The starting design was an antibody Fv whose VH and VL loops sat across the helices, a short connecting loop and the C-terminal tail of a phage tail assembly protein from Sphingomonadaceae.

Target sequence: MSKIDEIPDELVITLRKPVEHGGETYTELKLKEPTAGQLLEIDKHDGRAADVFSVSLIAGIPKGAIEKIGARDLIKGARYIASFLAEDPPTGVAS

Starting design: VH: QVQLQESGPGLVKPSETLSLTCTVSGGSISGYYWSWIRQPPGKGLEWIGYISKSGKTYYNPSLKSRVTISVDTSKKQFSLKLSSVTAADTAVYYCARLFRGVLGQTPAIWGQGTMVTVSS VL: QSALTQPASVSGSPGQSITISCTGTSSDVGLLEYVSWYQQHPGKAPKFMIYDVSKRPSGVSNRFSGSKSGNTASLTISGLQAEDEADYYCSSYTLSDAIAFGGGTKLTVL

This is the structural model for those sequences.
């Protein structure tokens, strides 16, 4: 079984601490496999900003709300999304 | 098969700028992160910095004021400039391509390294 | 002092297993799955051995395995061989988008 086939079609993360933003209360992240178009948009960002952007885009939650969630929840969500981008590692350097 | 090769002067005078180039062959320079790492003789590895695929630079805070990393996509090269060098900057300098597993960036493909000695 | 703490040296006999520890903080090891390990023989560049805590690049022996518990990552080498004698470095990609290295561990096989 390939590693991509092992990735769940959806990941639901219950936020360890709910966040408030724009009059809304957010209690969870619902993440699905990104579309190719979404991956192209995510690829325009680097570093931790890419993590915040990707979770915001895929969960459909405003960036300002995602900026308030705990680091553990952000990283778990970003890791799920990034698993669809994972490359095969290079072999060890010859010699 | 991607290969990286460091080049530049092996001897640099104190207070001058150390300047190194890494030439990438057998692969693309675009779409990857590129890093410099150094190792003083008999000591451990020290991350200097990297440049992202979008051209954003990230530097070790202890070196940040003296470091510039840049990329030349047309020449398939990226470079290191380290200003105001002292004997403490004597080291083997490695260039590396970073690898993105699930998340994050880690040096995966390394050059052979080039020794740079800072001496008057 | 390096950002990640490793023992200065470890030793083992051929055929035994040994473990090298790499201790950091929640922001570089504990919360993240971005720990990697490198093997370096004298005069050579580091060789990429483990990534994402426990994954092996193609061509790396399954005698090398990685794990993490809390703020400590570990490299285990089973069935020790003379060629395993080398320096070993852990590395992490941190919450601040930096790369940290451990101070290195000299493995002696005897």
């Amino acid at each position: 079984m390939s590693k991509i086939d092992e990735i769940p079609d959806e990941l639901v993360i219950t936020l360890r601490k709910p966040v408030e933003h724009g009059g809304e209360t957010y209690t969870e992240l619902k993440l699905k496999e990104p579309t190719a178009g979404q991956l192209l948009e995510i690829d325009k960002h680097d570093g931790r900003a890419a993590d915040v952007f990707s979770v915001s885009l895929i969960a459909g939650i405003p960036k300002g709300a995602i900026e308030k969630i705990g680091a553990r929840d952000l990283i778990k969500g970003a890791r799920y999304i990034a698993s669809f981008l994972a490359e095969d590692p290079p072999t060890g350097v010859a010699s | 098969q991607v290969q990286l090769q460091e080049s530049g002067p092996g001897l640099v005078k104190p207070s001058e700028t150390l300047s190194l180039t890494c030439t990438v062959s057998g692969g693309s320079i675009s779409g990857y992160y590129w890093s410099w790492i150094r190792q003083p003789p008999g000591k451990g590895l020290e991350w200097i910095g990297y440049i992202s695929k979008s051209g954003k630079t990230y530097y070790n805070p202890s070196l940040k004021s003296r470091v510039t990393i840049s990329v030349d996509t047309s020449k398939k090269q990226f470079s290191l400039k380290l200003s105001s060098v002292t004997a403490a900057d004597t080291a083997v300098y490695y260039c590396a391509r970073l690898f993105r597993g699930v998340l994050g960036q880690t040096p995966a493909i390394w050059g052979q390294g080039t020794m740079v000695t800072v001496s008057s | 002092q390096s950002a990640l703490t490793q023992p200065a040296s470890v030793s083992g006999s051929p055929g035994q297993s040994i473990t090298i520890s790499c201790t950091g903080t929640s922001s570089d090891v504990g919360l993240l799955e971005y720990v990697s390990w490198y093997q370096q023989h004298p005069g050579k560049a580091p060789k990429f051995m483990i990534y994402d805590v426990s994954k092996r690049p193609s061509g790396v022996s399954n005698r090398f395995s990685g794990s993490k518990s809390g703020n400590t990552a570990s490299l285990t080498i089973s069935g020790l061989q003379a060629e395993d004698e080398a320096d070993y470095y852990c590395s992490s990609y941190t919450l601040s988008d930096a790369i940290a290295f451990g101070g290195g561990t000299k493995l002696t096989v005897l």

Each chain is numbered sequentially. Binder residues carry the label VH or VL, and unlabelled residues belong to the target. VH CDR1 and CDR2 faced the acidic D43 and D46, while VL CDR3 held G47 and R48. VL CDR1 and VH CDR3 covered the helix from R72 to A82, and both chains met the tail around P89 and P90. All structures and outcomes here are computed predictions, untested by experiment.

Once VH S54N and VL S58K were in place, the first candidate was predicted to bind more tightly. In VH CDR2, asparagine kept serine's hydrogen bond to D46, packed against that residue and added a hydrogen bond to the K44 backbone. In VL CDR2, where serine had only grazed the tail, lysine formed a backbone-to-backbone hydrogen bond with G92. This candidate became the incumbent, the running best on which further edits were made.

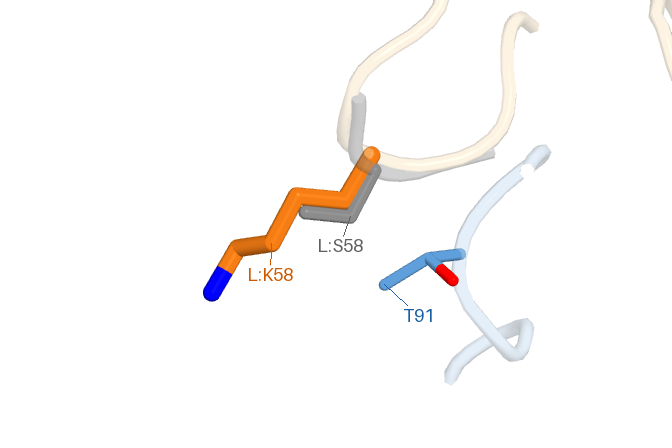
VL S58K is shown near T91, with the old side chain gray, the new one orange and the target blue. Only one of the repeated predictions is pictured each time, with dashes for its possible hydrogen bonds; the text follows the consensus of the predictions, so the two can differ.

In the VH N54S variant, predicted recognition of the target was poorer. Serine still bonded to D46 but lost the packing and the bond to K44. This reversal isolated the asparagine's value, probably the longer reach of its amide, and the incumbent kept it.

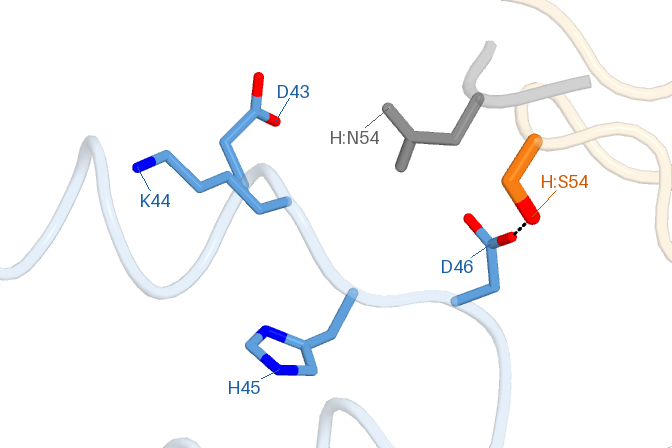
VH N54S is shown beside target residues D43 to D46.

With VH S52G, VL E33D and VL L95D, the modelled grip was far looser, and the incumbent stood. The original residues had supplied, respectively, a hydrogen bond to D46, a salt bridge to R79 and packing against R48 and I75. No reliable complex emerged, so the loss could not be traced to any one contact.

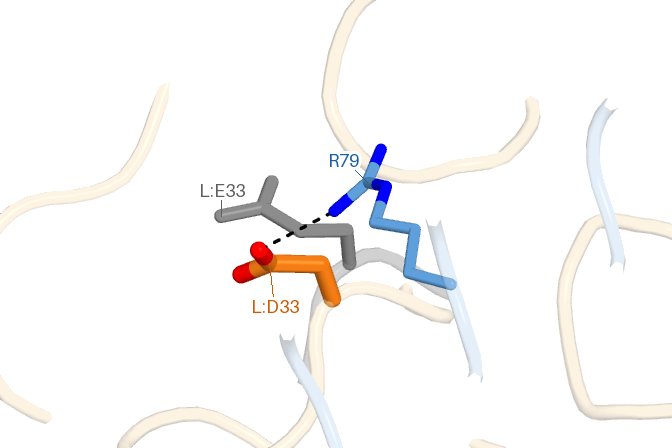
VL E33D is shown beside target R79.

Together, VH K53R, VH F99N and VL D97E greatly weakened predicted binding and were discarded. VH K53 had paired with D43 and D46, VH F99 had lain along E87 to P90, and VL D97 had bonded to the R48 backbone. Removing an aromatic ring from the prolines was a plausible cost, but the new binding mode was too uncertain to confirm it.

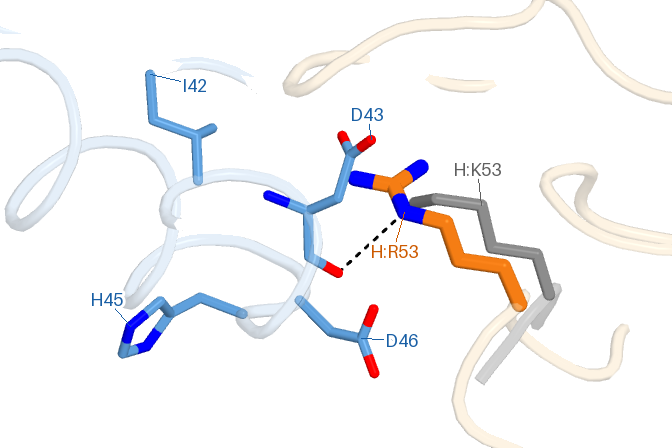
VH K53R is shown with target I42, D43, H45 and D46.

When edited by VH Q105Y, the binder was expected to bind about as strongly. Neither side chain at this CDR3 position made a lasting contact with the target, and despite small shifts elsewhere, the incumbent remained.

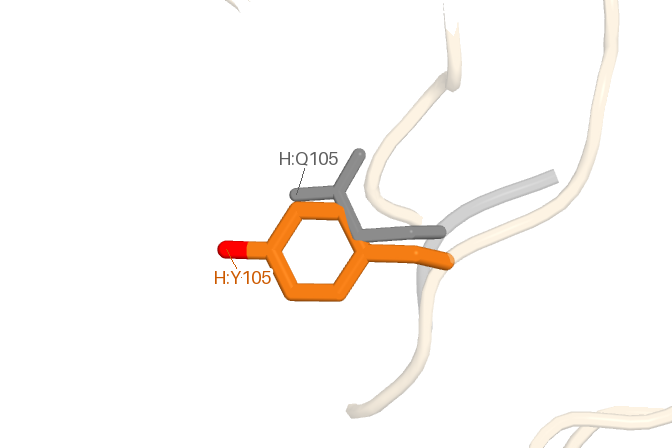
VH Q105Y is shown with no target residue near enough to draw.

Once VH K53F, VH V102L and VL D97N were introduced, the candidate was predicted to bind far more loosely and was dropped. The edits removed the charges facing D43 and R48 and enlarged the valine resting on R79. Lost electrostatic attraction may have mattered, although no dependable structure was available to show it.

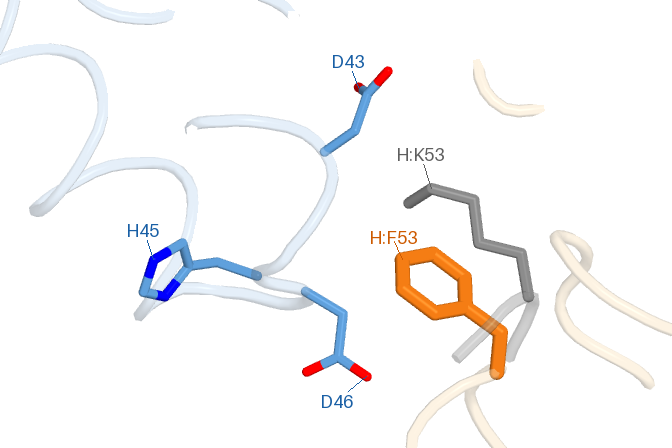
VH K53F is shown with target D43, H45 and D46.

In the variant carrying VH Y33D, VH Y58F and VH V102T, predicted recognition was better. Phenylalanine packed against D46, which the tyrosine at VH 58 had only brushed, while threonine largely gave up valine's contact with R79. At VH 33, a hydrogen bond to D46 gave way to a nearby like charge, normally a penalty. Elsewhere, VH R100 gained a salt bridge to D51 and VH L103 reached I75, which may have compensated. All three edits entered the incumbent, with none individually shown to help.

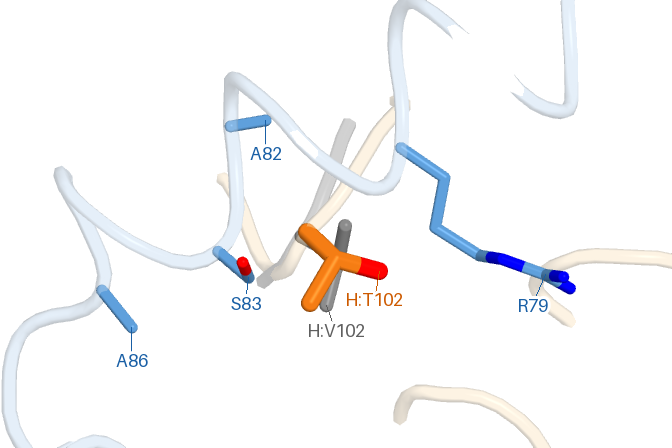
VH V102T is shown with target R79, A82, S83 and A86.

The VL Y34T variant's computed grip was tighter, making it the new incumbent. This CDR1 tyrosine had only skimmed I75 and R79, and threonine made no persistent contact, so the benefit was probably indirect. The smaller residue may have let its neighbours settle: VL L32 now packed against I75 and VL E33 against R79. VH R100 also switched from D51 to D46, which lost its salt bridge to VH K53.

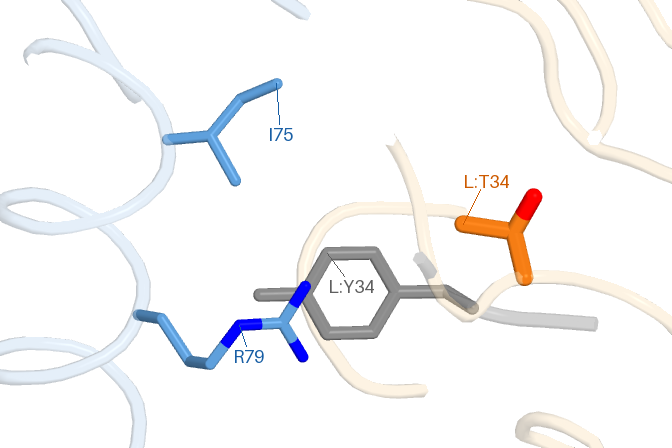
VL Y34T is shown with target I75 and R79.

VH L103E weakened predicted binding and was not kept. This CDR3 leucine had covered I75, A78 and R79. Glutamate gained a salt bridge to R79 but left the other two, suggesting that nonpolar coverage of this helix was worth more than an added charge pair.

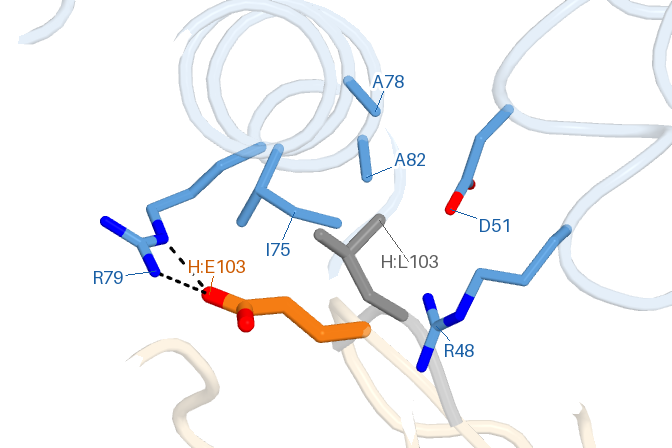
VH L103E is shown among target residues including I75, A78 and R79.

When edited by VL L31I, the binder was expected to hold the target about as well, and the incumbent stayed. Leucine had rested against R72, whereas isoleucine only brushed A71, R72 and I75. That packing therefore seemed to contribute little.

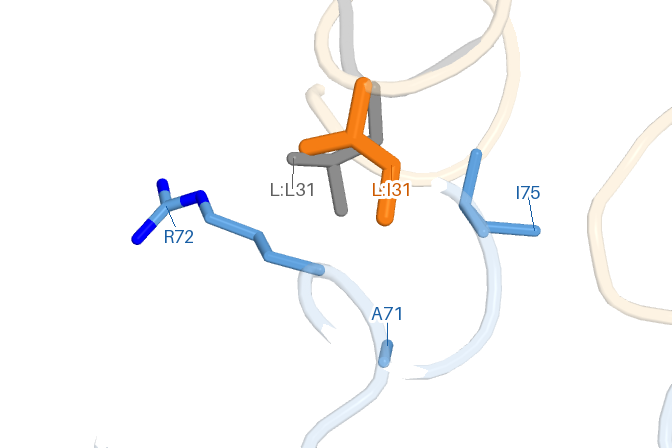
VL L31I is shown with target A71, R72 and I75.

Once VH K53L and VL K58E were made, predicted binding was far looser, and neither was retained. The VH lysine had formed a salt bridge with D43, and the VL lysine had held T91 and G92. The candidate could not be placed with confidence, but its more negative charge plausibly suited neither the acidic patch nor a tail bearing E87 and D88.

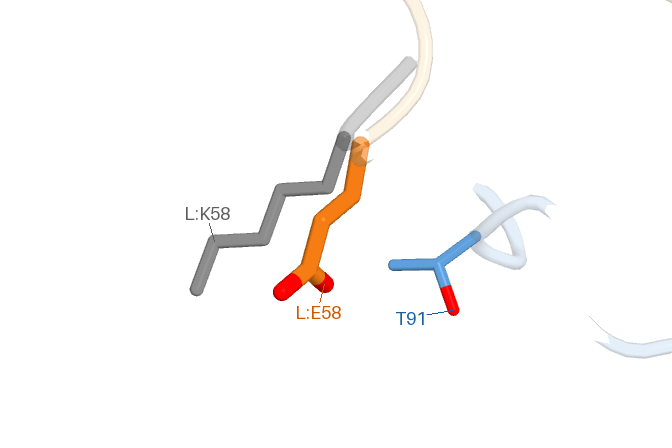
VL K58E is shown near target T91, with the variant laid onto the earlier design's pose.

In the variant combining VH N54S, VL L32F and VL K58S, modelled recognition was far poorer, so the incumbent held. The VH serine lost the hydrogen bonds to the D43 and K44 backbones, and the VL serine lost the bond to G92. Phenylalanine kept leucine's contact with I75 and added R48, but its own effect could not be separated from those losses.

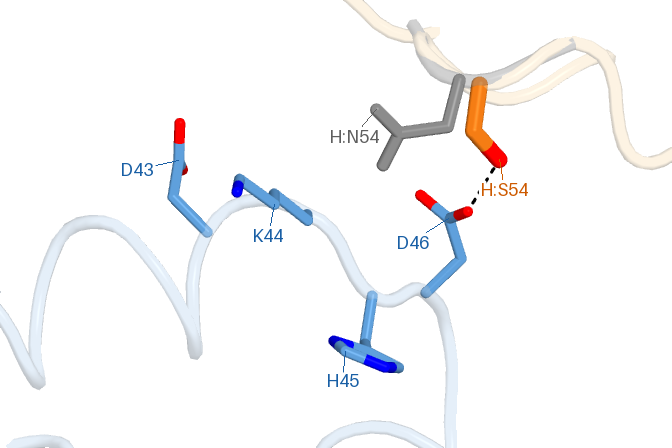
VH N54S is shown with target D43, K44, H45 and D46.

The VH N54D variant's predicted grip was looser, and asparagine stayed. Aspartate has nearly the same shape and still packed against D46, but its charged side chain cannot donate hydrogen bonds. Those to D43, K44 and D46 disappeared, and another negative charge sat beside D46. Like serine, it pointed to the value of a donor able to reach the K44 backbone.

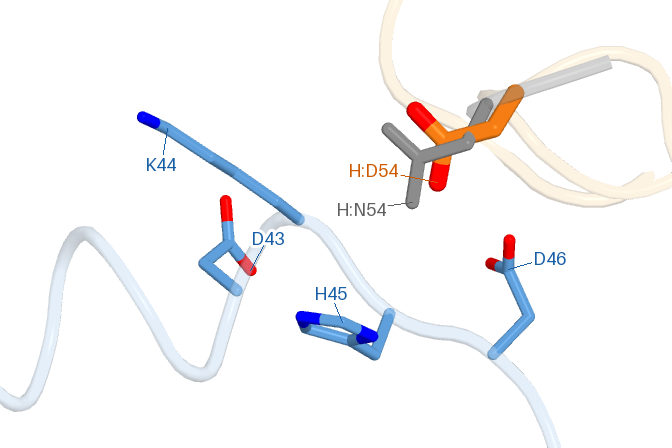
VH N54D is shown beside target residues D43 to D46.

Together, VH N54K, VH R100K and VL Y93E greatly weakened computed binding and were set aside. Lysine at VH 54 still bonded to the D43 backbone, but no longer to K44 or D46. Lysine at VH 100 lost arginine's salt bridge to D46, and the VL glutamate exchanged tyrosine's packing on R48 for a backbone hydrogen bond. The reduced hold on D46 was a likely contributor.

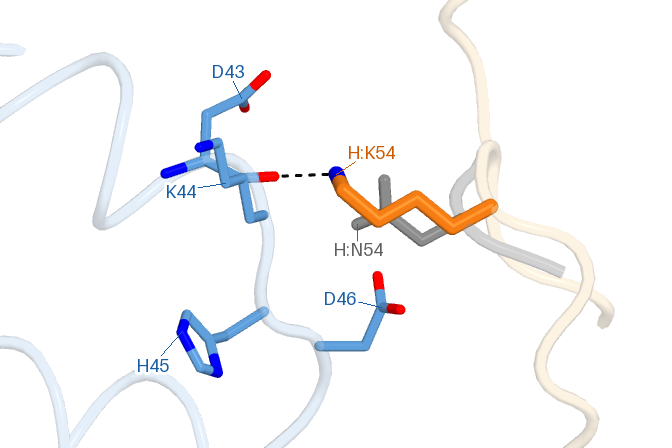
VH N54K is shown beside target residues D43 to D46.

When edited by VH K53Y, VL P57V and VL L95Y, the binder was expected to bind far less strongly, leaving the incumbent in place. The lysine had paired with D43, the proline had lightly touched P89 and P90, and the leucine's backbone had bonded to R48. Bulky tyrosines may have crowded the interface, but without a trustworthy structure the cause remained open.

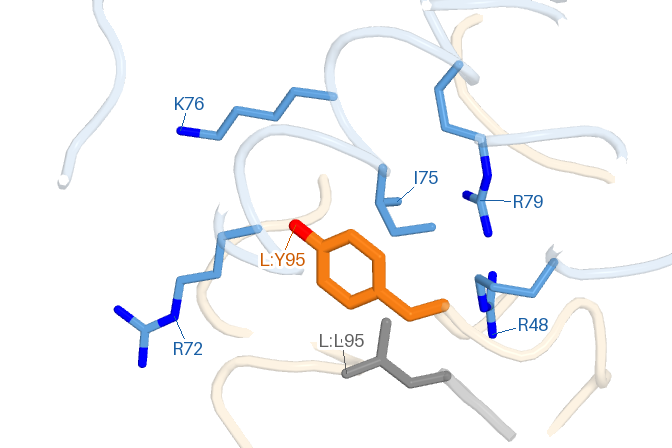
VL L95Y is shown among target residues including R48, R72 and I75.

Once VH K53H was introduced, the candidate was predicted to bind much as before, and the incumbent kept its lysine. Histidine replaced the salt bridge with hydrogen bonds to the side chain and backbone of D43, while VH R100 moved from D46 to D43. A suitable polar partner thus appeared sufficient here, at least with arginine supplying the charge.

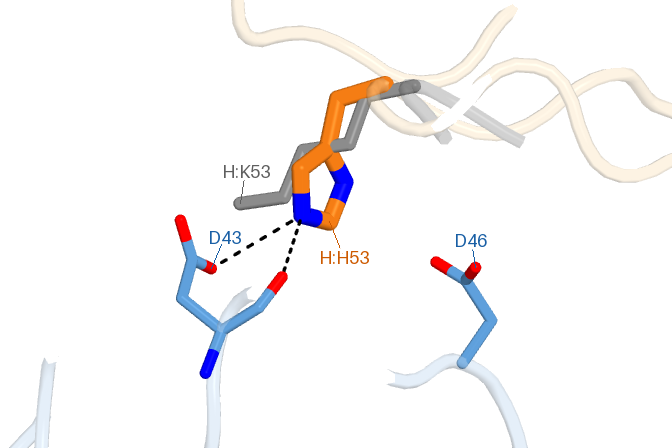
VH K53H is shown with target D43 and D46.

The best design overall was the incumbent established by VL Y34T, which also carried VL S58K and the VH edits Y33D, S54N, Y58F and V102T. It was predicted to bind far better than the starting design, with a confidently modelled interface.

Final design: VH: QVQLQESGPGLVKPSETLSLTCTVSGGSISGYDWSWIRQPPGKGLEWIGYISKNGKTFYNPSLKSRVTISVDTSKKQFSLKLSSVTAADTAVYYCARLFRGTLGQTPAIWGQGTMVTVSS VL: QSALTQPASVSGSPGQSITISCTGTSSDVGLLETVSWYQQHPGKAPKFMIYDVSKRPKGVSNRFSGSKSGNTASLTISGLQAEDEADYYCSSYTLSDAIAFGGGTKLTVL

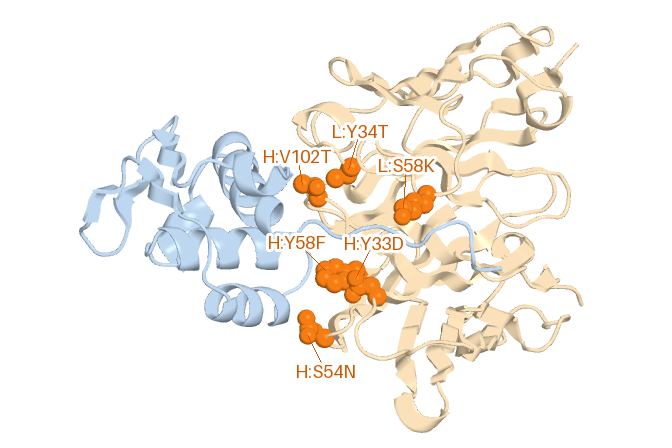
The final complex is shown with the target pale blue, the binder pale orange and side chains that differ from the start as orange spheres.

Against this target, the predictions favored hydrogen-bond donors and positive charge around D43 to D46. The clearest preference was asparagine at VH 54, accompanied by lysine or histidine at VH 53 and by VH S52 and VH R100. The helix bearing I75 and A78 favored nonpolar leucine at VH 103, with threonine preferred to tyrosine nearby at VL 34. The best design also held R48 with VL CDR3, the tail prolines with aromatic VH F99, and G92 with VL K58, although these positions were never edited alone. The predictions argued against serine or aspartate at VH 54 and against trading leucine's packing for a salt bridge at VH 103. They also discouraged combined edits that disturbed VH 53 or VL CDR3, all of which fared far worse.